Biochemist: The target is a DUF547 domain-containing protein from Bacteroidota.

Target sequence: MKVQILLACILLFNLSCGASDLGALGSSAPSHELFDQLLKKHVTKDGMVDYQGFIKDKAILNQYCDLLSKNAPDRKSWSEAEQLAYWINAYNAFTIKLIVDNYPVKSIQDLHPKIKIPLINTVWHIKFFQIGGQDASLDEIEHKILRKEFEEPRIHFAINCASYSCPPLLNEAFVPAKLDAQLDKVAIAFINDPKRNKISKDKVEISKIFSWFKGDFTKNGNIIDYLNQYSKVKINTKAKVSHLDYDWSLNEK

Starting minibinder: MKEKLYKVLEEYKEAALIQSGNDEEEKRELLKVYYRVKAAVDNGASKEEILEVVEDAAEEAQNRLNERGISMIILLDSFEKKIKKVFA

Structural biologist: Every structure and outcome here is computed by a model, with nothing measured in a lab.

Biochemist: The first candidate is E59W+I74Y. What do the original residues touch?

Structural biologist: Binder Glu59, in helix 3, rests on target Ser211 and forms a salt bridge with Lys214. Binder Ile74, in helix 4, lies against target Trp124 and Trp248. The pair is predicted to be strongly deleterious, leaving no reliable binding pose. Lost charge pairing or crowding by the large rings could be responsible.

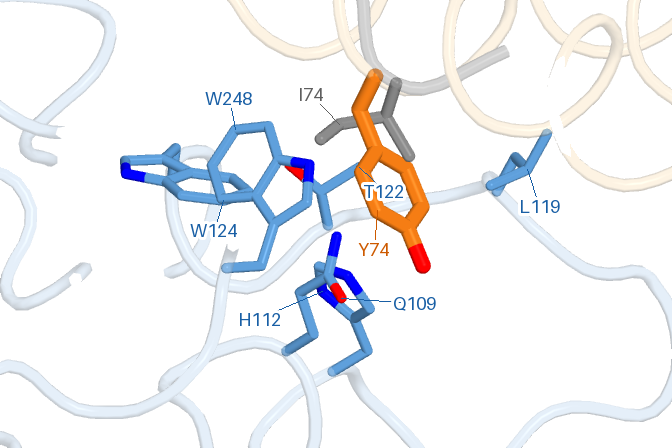
I74Y beside target Trp124 and Trp248, with the old side chain gray, the new one orange and target residues blue. The close-ups each come from a single predicted structure, whose polar contacts are dashed; the description keeps to bonds found in a majority of the models.

Biochemist: What about K81Y+K84N, further along helix 4?

Structural biologist: Binder Lys81 hydrogen-bonds to the backbone of target Tyr246, while Lys84 pairs with target Asp245 but sits near the like-charged Lys208. These edits are expected to reduce affinity sharply. The model cannot place the binder confidently, perhaps because both positive charges near Asp245 are gone.

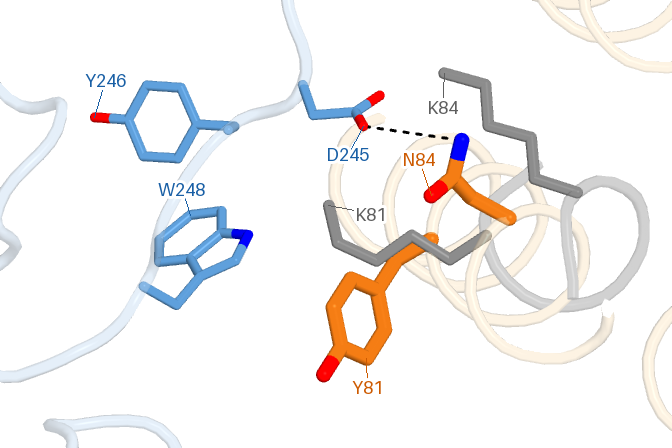
K81Y+K84N with target Asp245, Tyr246 and Trp248.

Biochemist: And D77F+K81V?

Structural biologist: Binder Asp77 leans on target Trp212 and hydrogen-bonds to Trp248, one turn from Lys81 and its bond to target Tyr246. The prediction is severely deleterious, again without a dependable pose. Neither new side chain can make those hydrogen bonds, which may outweigh any hydrophobic gain.

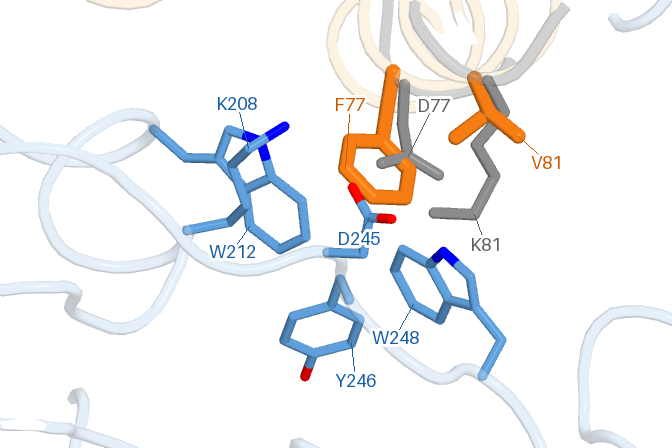
D77F+K81V overlaid on the earlier design's pose, with target Trp212, Tyr246 and Trp248.

Biochemist: How does E55A+N63E fare in helix 3?

Structural biologist: Binder Glu55 hydrogen-bonds to target His243, and Asn63 only grazes target Lys214 and Gly215. The combination is predicted to be neutral, so the template, our best design so far, remains the starting one. Ala55 loses its contact, and Glu63 forms a salt bridge with target Lys214 while binder Glu59 gives its own up. That looks like an exchange of partners with little net gain.

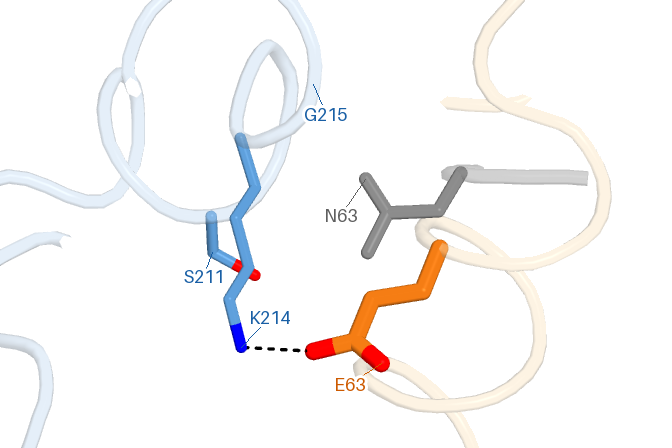
N63E with target Ser211, Lys214 and Gly215.

Biochemist: What happens with D77A+E80D?

Structural biologist: Binder Asp77 meets target Trp212 and Trp248, and Glu80 makes a salt bridge with target Lys208. A large drop in affinity is expected, and no convincing pose emerges. Alanine cannot hydrogen-bond to Trp248, and the shorter aspartate may fall short of Lys208, though either loss could dominate.

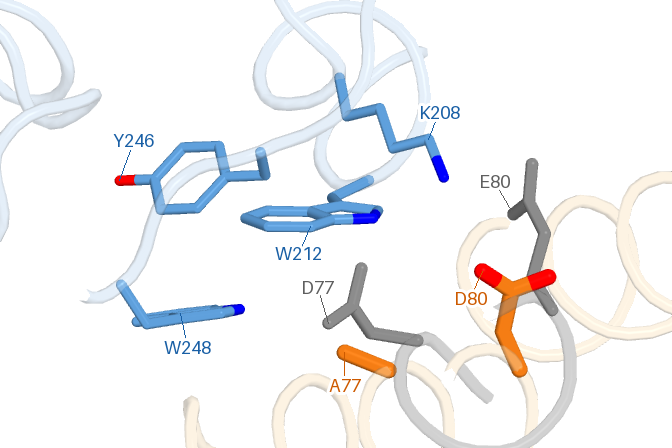
D77A+E80D with target Lys208, Trp212 and Trp248.

Biochemist: And I74F+E80Y?

Structural biologist: These replace the binder's isoleucine against target Trp124 and Trp248 and its glutamate opposite Lys208. Together they are predicted to be highly deleterious, with the binder's placement left uncertain. Both candidates with a ring at position 74 lose the pose, which suggests limited room, but each also removes a salt bridge.

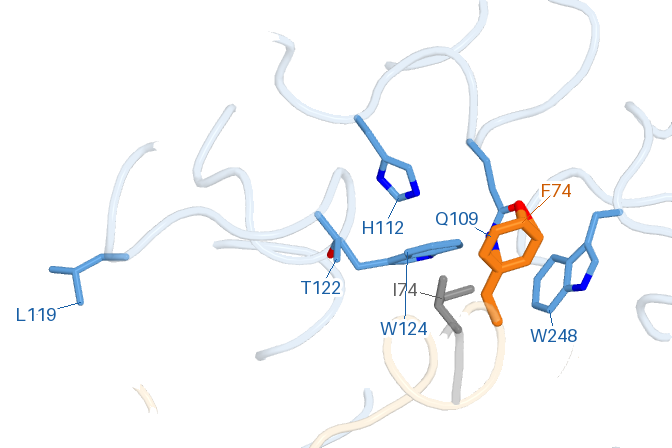
I74F with target Leu119, Trp124 and Trp248.

Biochemist: What do you make of R64A+M72L?

Structural biologist: Neither binder Arg64, in helix 3, nor Met72, in helix 4, has a lasting contact with the target. The pair is predicted to be beneficial and becomes the template. The new residues make no consistent contact either, so the interface does not explain the gain. Alanine and leucine both suit helices and might steady the binder's fold.

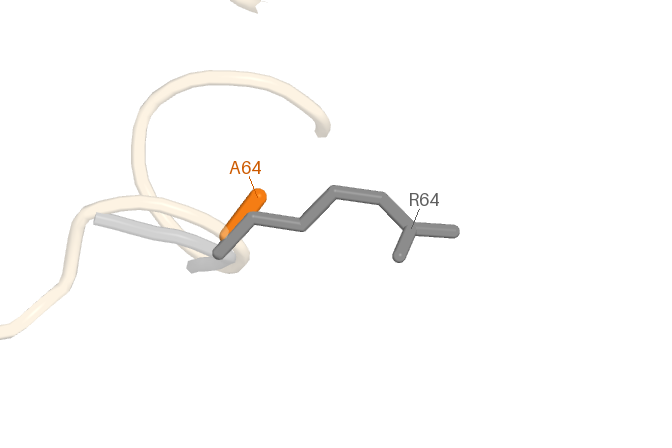
R64A, with no target residue close enough to be drawn.

Biochemist: On that template, what does E55R+S71E do?

Structural biologist: Binder Glu55 hydrogen-bonds to the side chain and backbone of target His243, and Ser71 to the backbone of target Leu119. This candidate is expected to reduce affinity. Arg55 finds no stable partner, while Glu71 packs and hydrogen-bonds with target His125 but approaches the negative Asp139. Binder Glu67 likewise nears target Asp216, and binder Asp77 trades its packing on target Trp212 for a salt bridge with Lys208. Repulsion and that lost packing plausibly outweigh the additions.

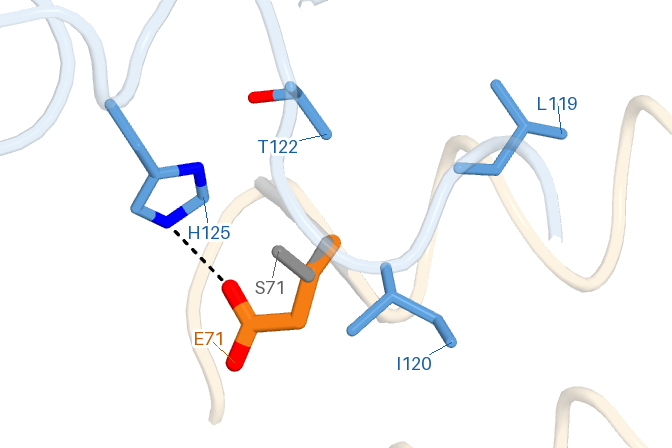
S71E with target Leu119, Thr122 and His125.

Biochemist: How about E59V+I74V?

Structural biologist: Binder Glu59 pairs with target Lys214, and Ile74 spans target Trp124 and Trp248. The edits are predicted to be deleterious. Val59 merely brushes Ser211 and Val74 reaches only Trp124, although binder Glu67 gains a salt bridge with target Lys148. Valine seems too short to span both tryptophans, but the missing charge at 59 could matter as much.

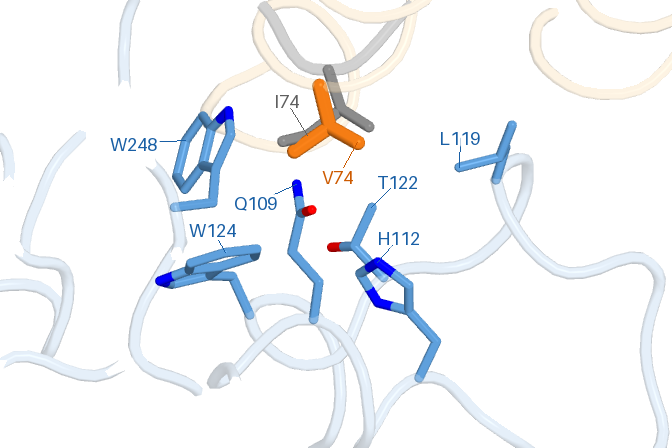
I74V with target Trp124 and Trp248.

Biochemist: And I70N+D77H?

Structural biologist: Binder Ile70 sits against target Trp124 and Asp139, bonding to the latter through its backbone, while Asp77 contacts target Trp212 and Trp248. Affinity is expected to fall. Asn70 keeps Trp124 and the backbone bond and adds a hydrogen bond to target His143. His77 keeps both tryptophans and reaches target Tyr246, but binder Lys81 loses its bond to that residue. That loss, or burying a polar amide against Trp124, may cost more than the new contacts return.

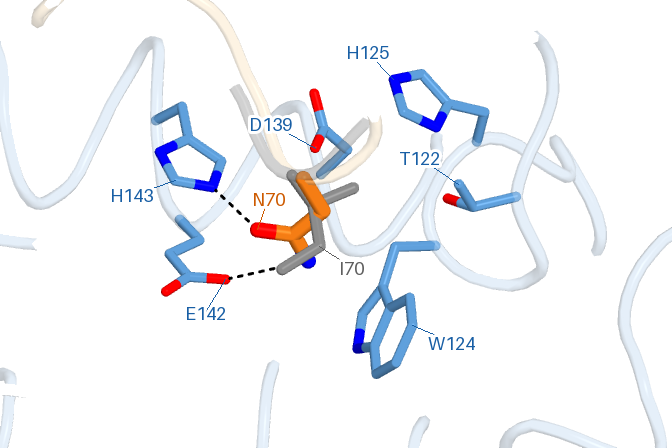
I70N with target Trp124, Asp139 and His143.

Biochemist: What about R36K+S71N?

Structural biologist: Binder Arg36, in helix 2, has no regular target contact, and Ser71 bonds to the backbone of target Leu119. The pair is expected to enhance affinity and is carried forward. Lys36 stays off the target, Asn71 gives up the Leu119 bond to lie against target His125, and binder Glu59 gains a hydrogen bond to target Ser211. Asparagine may reach His125 without the repulsion glutamate brings near Asp139, though its effect is not isolated.

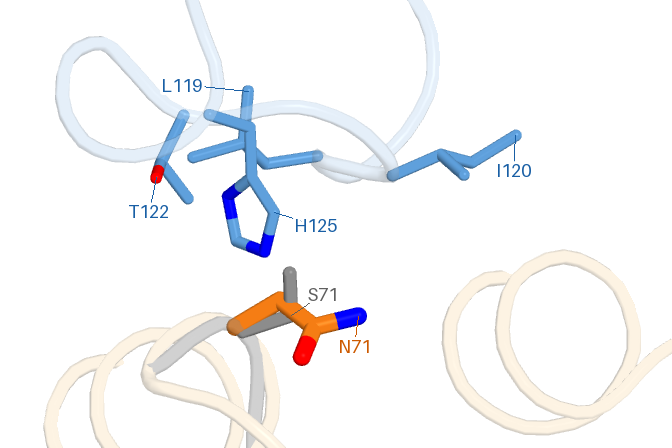
S71N with target Leu119, Thr122 and His125.

Biochemist: What does I73V do by itself?

Structural biologist: Binder Ile73 nestles against target Trp212 and Phe213. Trimming it is predicted to be neutral, and the template keeps isoleucine. Valine still touches both rings, so a slightly smaller hydrophobic side chain apparently suffices.

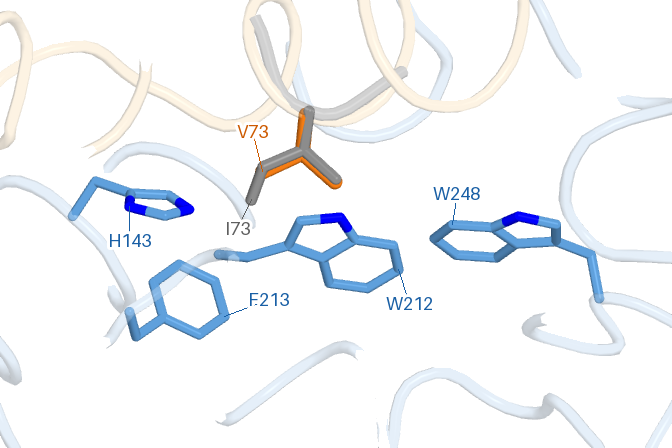
I73V with target Trp212 and Phe213.

Biochemist: And I70T+I73K?

Structural biologist: These binder isoleucines cover the target's aromatic surface, Ile70 at Trp124 and Ile73 at Trp212 and Phe213. The model predicts a strongly deleterious effect and offers no trustworthy pose. Lysine would put a charge against the rings and threonine offers less nonpolar surface, so both may contribute.

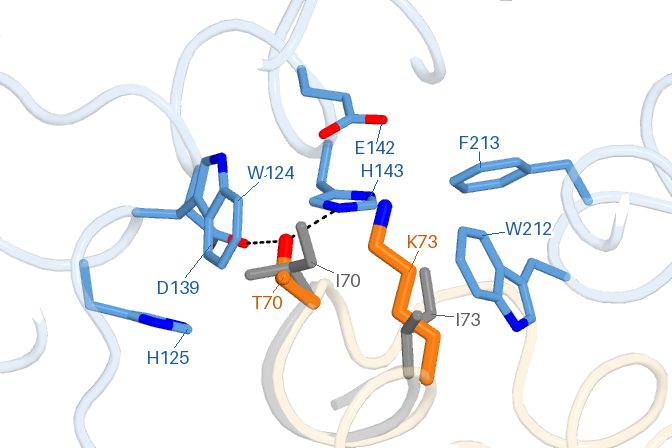
I70T+I73K with target Trp124, Trp212 and Phe213.

Biochemist: How does Q62L fare?

Structural biologist: Binder Gln62, in helix 3, rests on target Trp212. This edit is predicted to be beneficial and joins the template. Leucine keeps that contact, binder Arg68 gains a backbone hydrogen bond to target His143, and binder Ile18 loses touch with target Ile117. The gain belongs to this edit alone, probably because a nonpolar side chain suits the tryptophan ring better than an amide does.

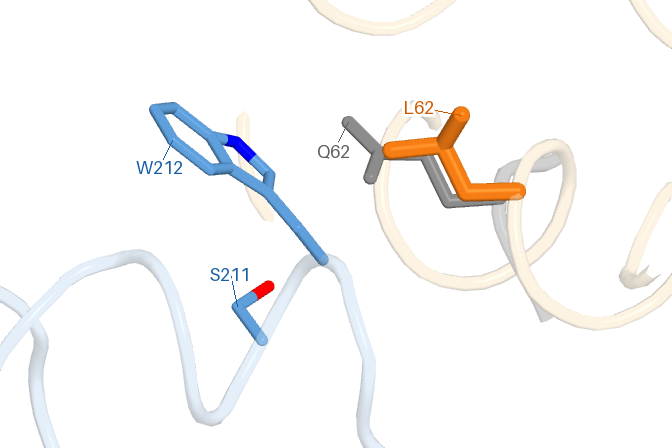
Q62L with target Ser211 and Trp212.

Biochemist: What about L62Q+F87L?

Structural biologist: Binder Leu62 lies on target Trp212, while Phe87, at the end of helix 4, makes no persistent target contact. The pair is expected to reduce affinity greatly. Gln62 still meets Trp212, but binder Arg68 loses its bond to target His143 and binder Ile18 returns to target Ile117. Undoing the leucine likely explains part of the drop. Leu87 stays clear of the target, so any further cost might come from the binder's internal packing.

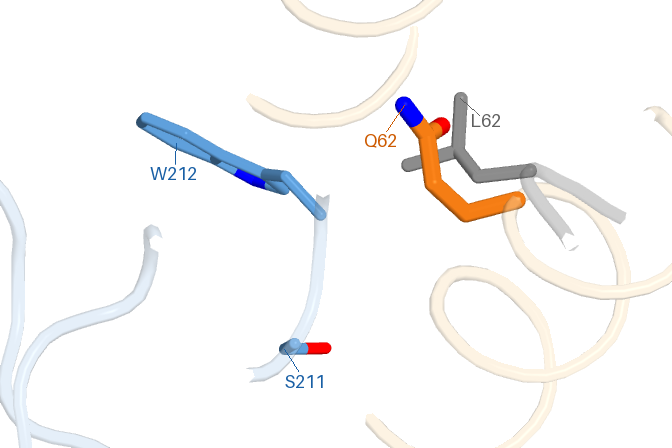
L62Q with target Ser211 and Trp212.

Biochemist: And Q19A+A45E?

Structural biologist: Binder Gln19, in helix 1, just skims target Leu119, and Ala45 sits in a loop with no sustained contact. The predicted effect is neutral, so neither edit is kept. Ala19 lightly touches target Leu119 and Ile120, Glu45 engages nothing, and binder Asn71 picks up a bond to the Leu119 backbone. Both edited positions appear peripheral.

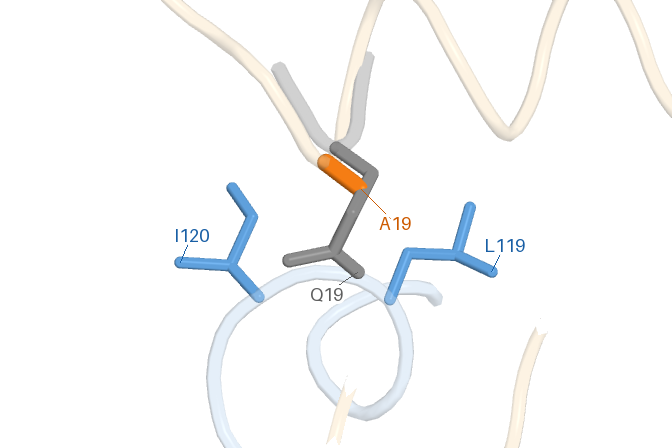
Q19A with target Leu119 and Ile120.

Biochemist: What happens with Q19M+E59D?

Structural biologist: Binder Gln19 is at the fringe of target Leu119, while Glu59 hydrogen-bonds to target Ser211, packs along it and Lys214, and pairs with that lysine's charge. This candidate is predicted to be markedly deleterious. Met19 settles on Leu119, but Asp59 keeps only the Ser211 hydrogen bond, and binder Arg68 loses its bond to target His143. Aspartate is probably too short to reach Lys214, although the methionine cannot be cleared of a share.

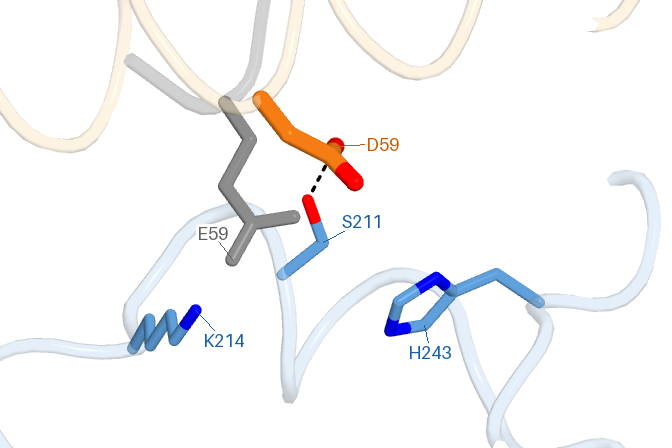
E59D with target Ser211, Lys214 and His243.

Biochemist: Which design comes out best overall?

Structural biologist: The template carrying R36K+Q62L+R64A+S71N+M72L. It has a confidently modelled interface and is predicted to bind far better than the starting design.

Final sequence: MKEKLYKVLEEYKEAALIQSGNDEEEKRELLKVYYKVKAAVDNGASKEEILEVVEDAAEEALNALNERGINLIILLDSFEKKIKKVFA

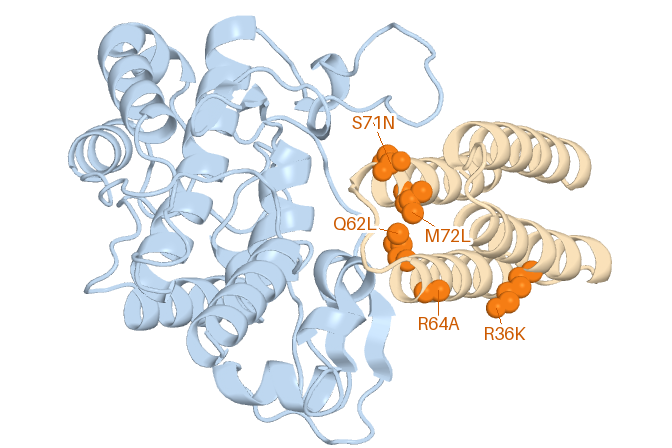
The whole final complex, with the target pale blue, the binder pale orange and the side chains that differ from the start as orange spheres.

Biochemist: So what does this target want from a binder?

Structural biologist: The predictions favor medium-sized aliphatic side chains from helices 3 and 4 against the target's aromatic residues. That means Leu62 on Trp212, Ile70 on Trp124, isoleucine or valine at 73 on Trp212 and Phe213, and Ile74 across Trp124 and Trp248.

Around that core they favor polar partners with the right reach. Binder Glu59 meets target Ser211 and Lys214, Asn71 meets His125, Asp77 meets Trp212 and Trp248, Glu80 meets Lys208, and Lys81 and Lys84 meet Asp245, with Lys81 also bonding to Tyr246. In the loop, binder Asn66 and Arg68 hydrogen-bond to target Arg147 and His143, respectively. Away from the interface, the binder's Ala64 and Leu72 are favored as a pair, and Phe87 seems worth keeping.

The predictions disfavor aromatic rings at binder position 74, polar or charged residues at 70 and 73, a negative charge at 71, shortening Glu59 or Glu80, and replacing Asp77 or the lysines at 81 and 84. Most of those cautions come from paired edits, so they are less certain for any single position than the modelled preference for leucine over glutamine at 62.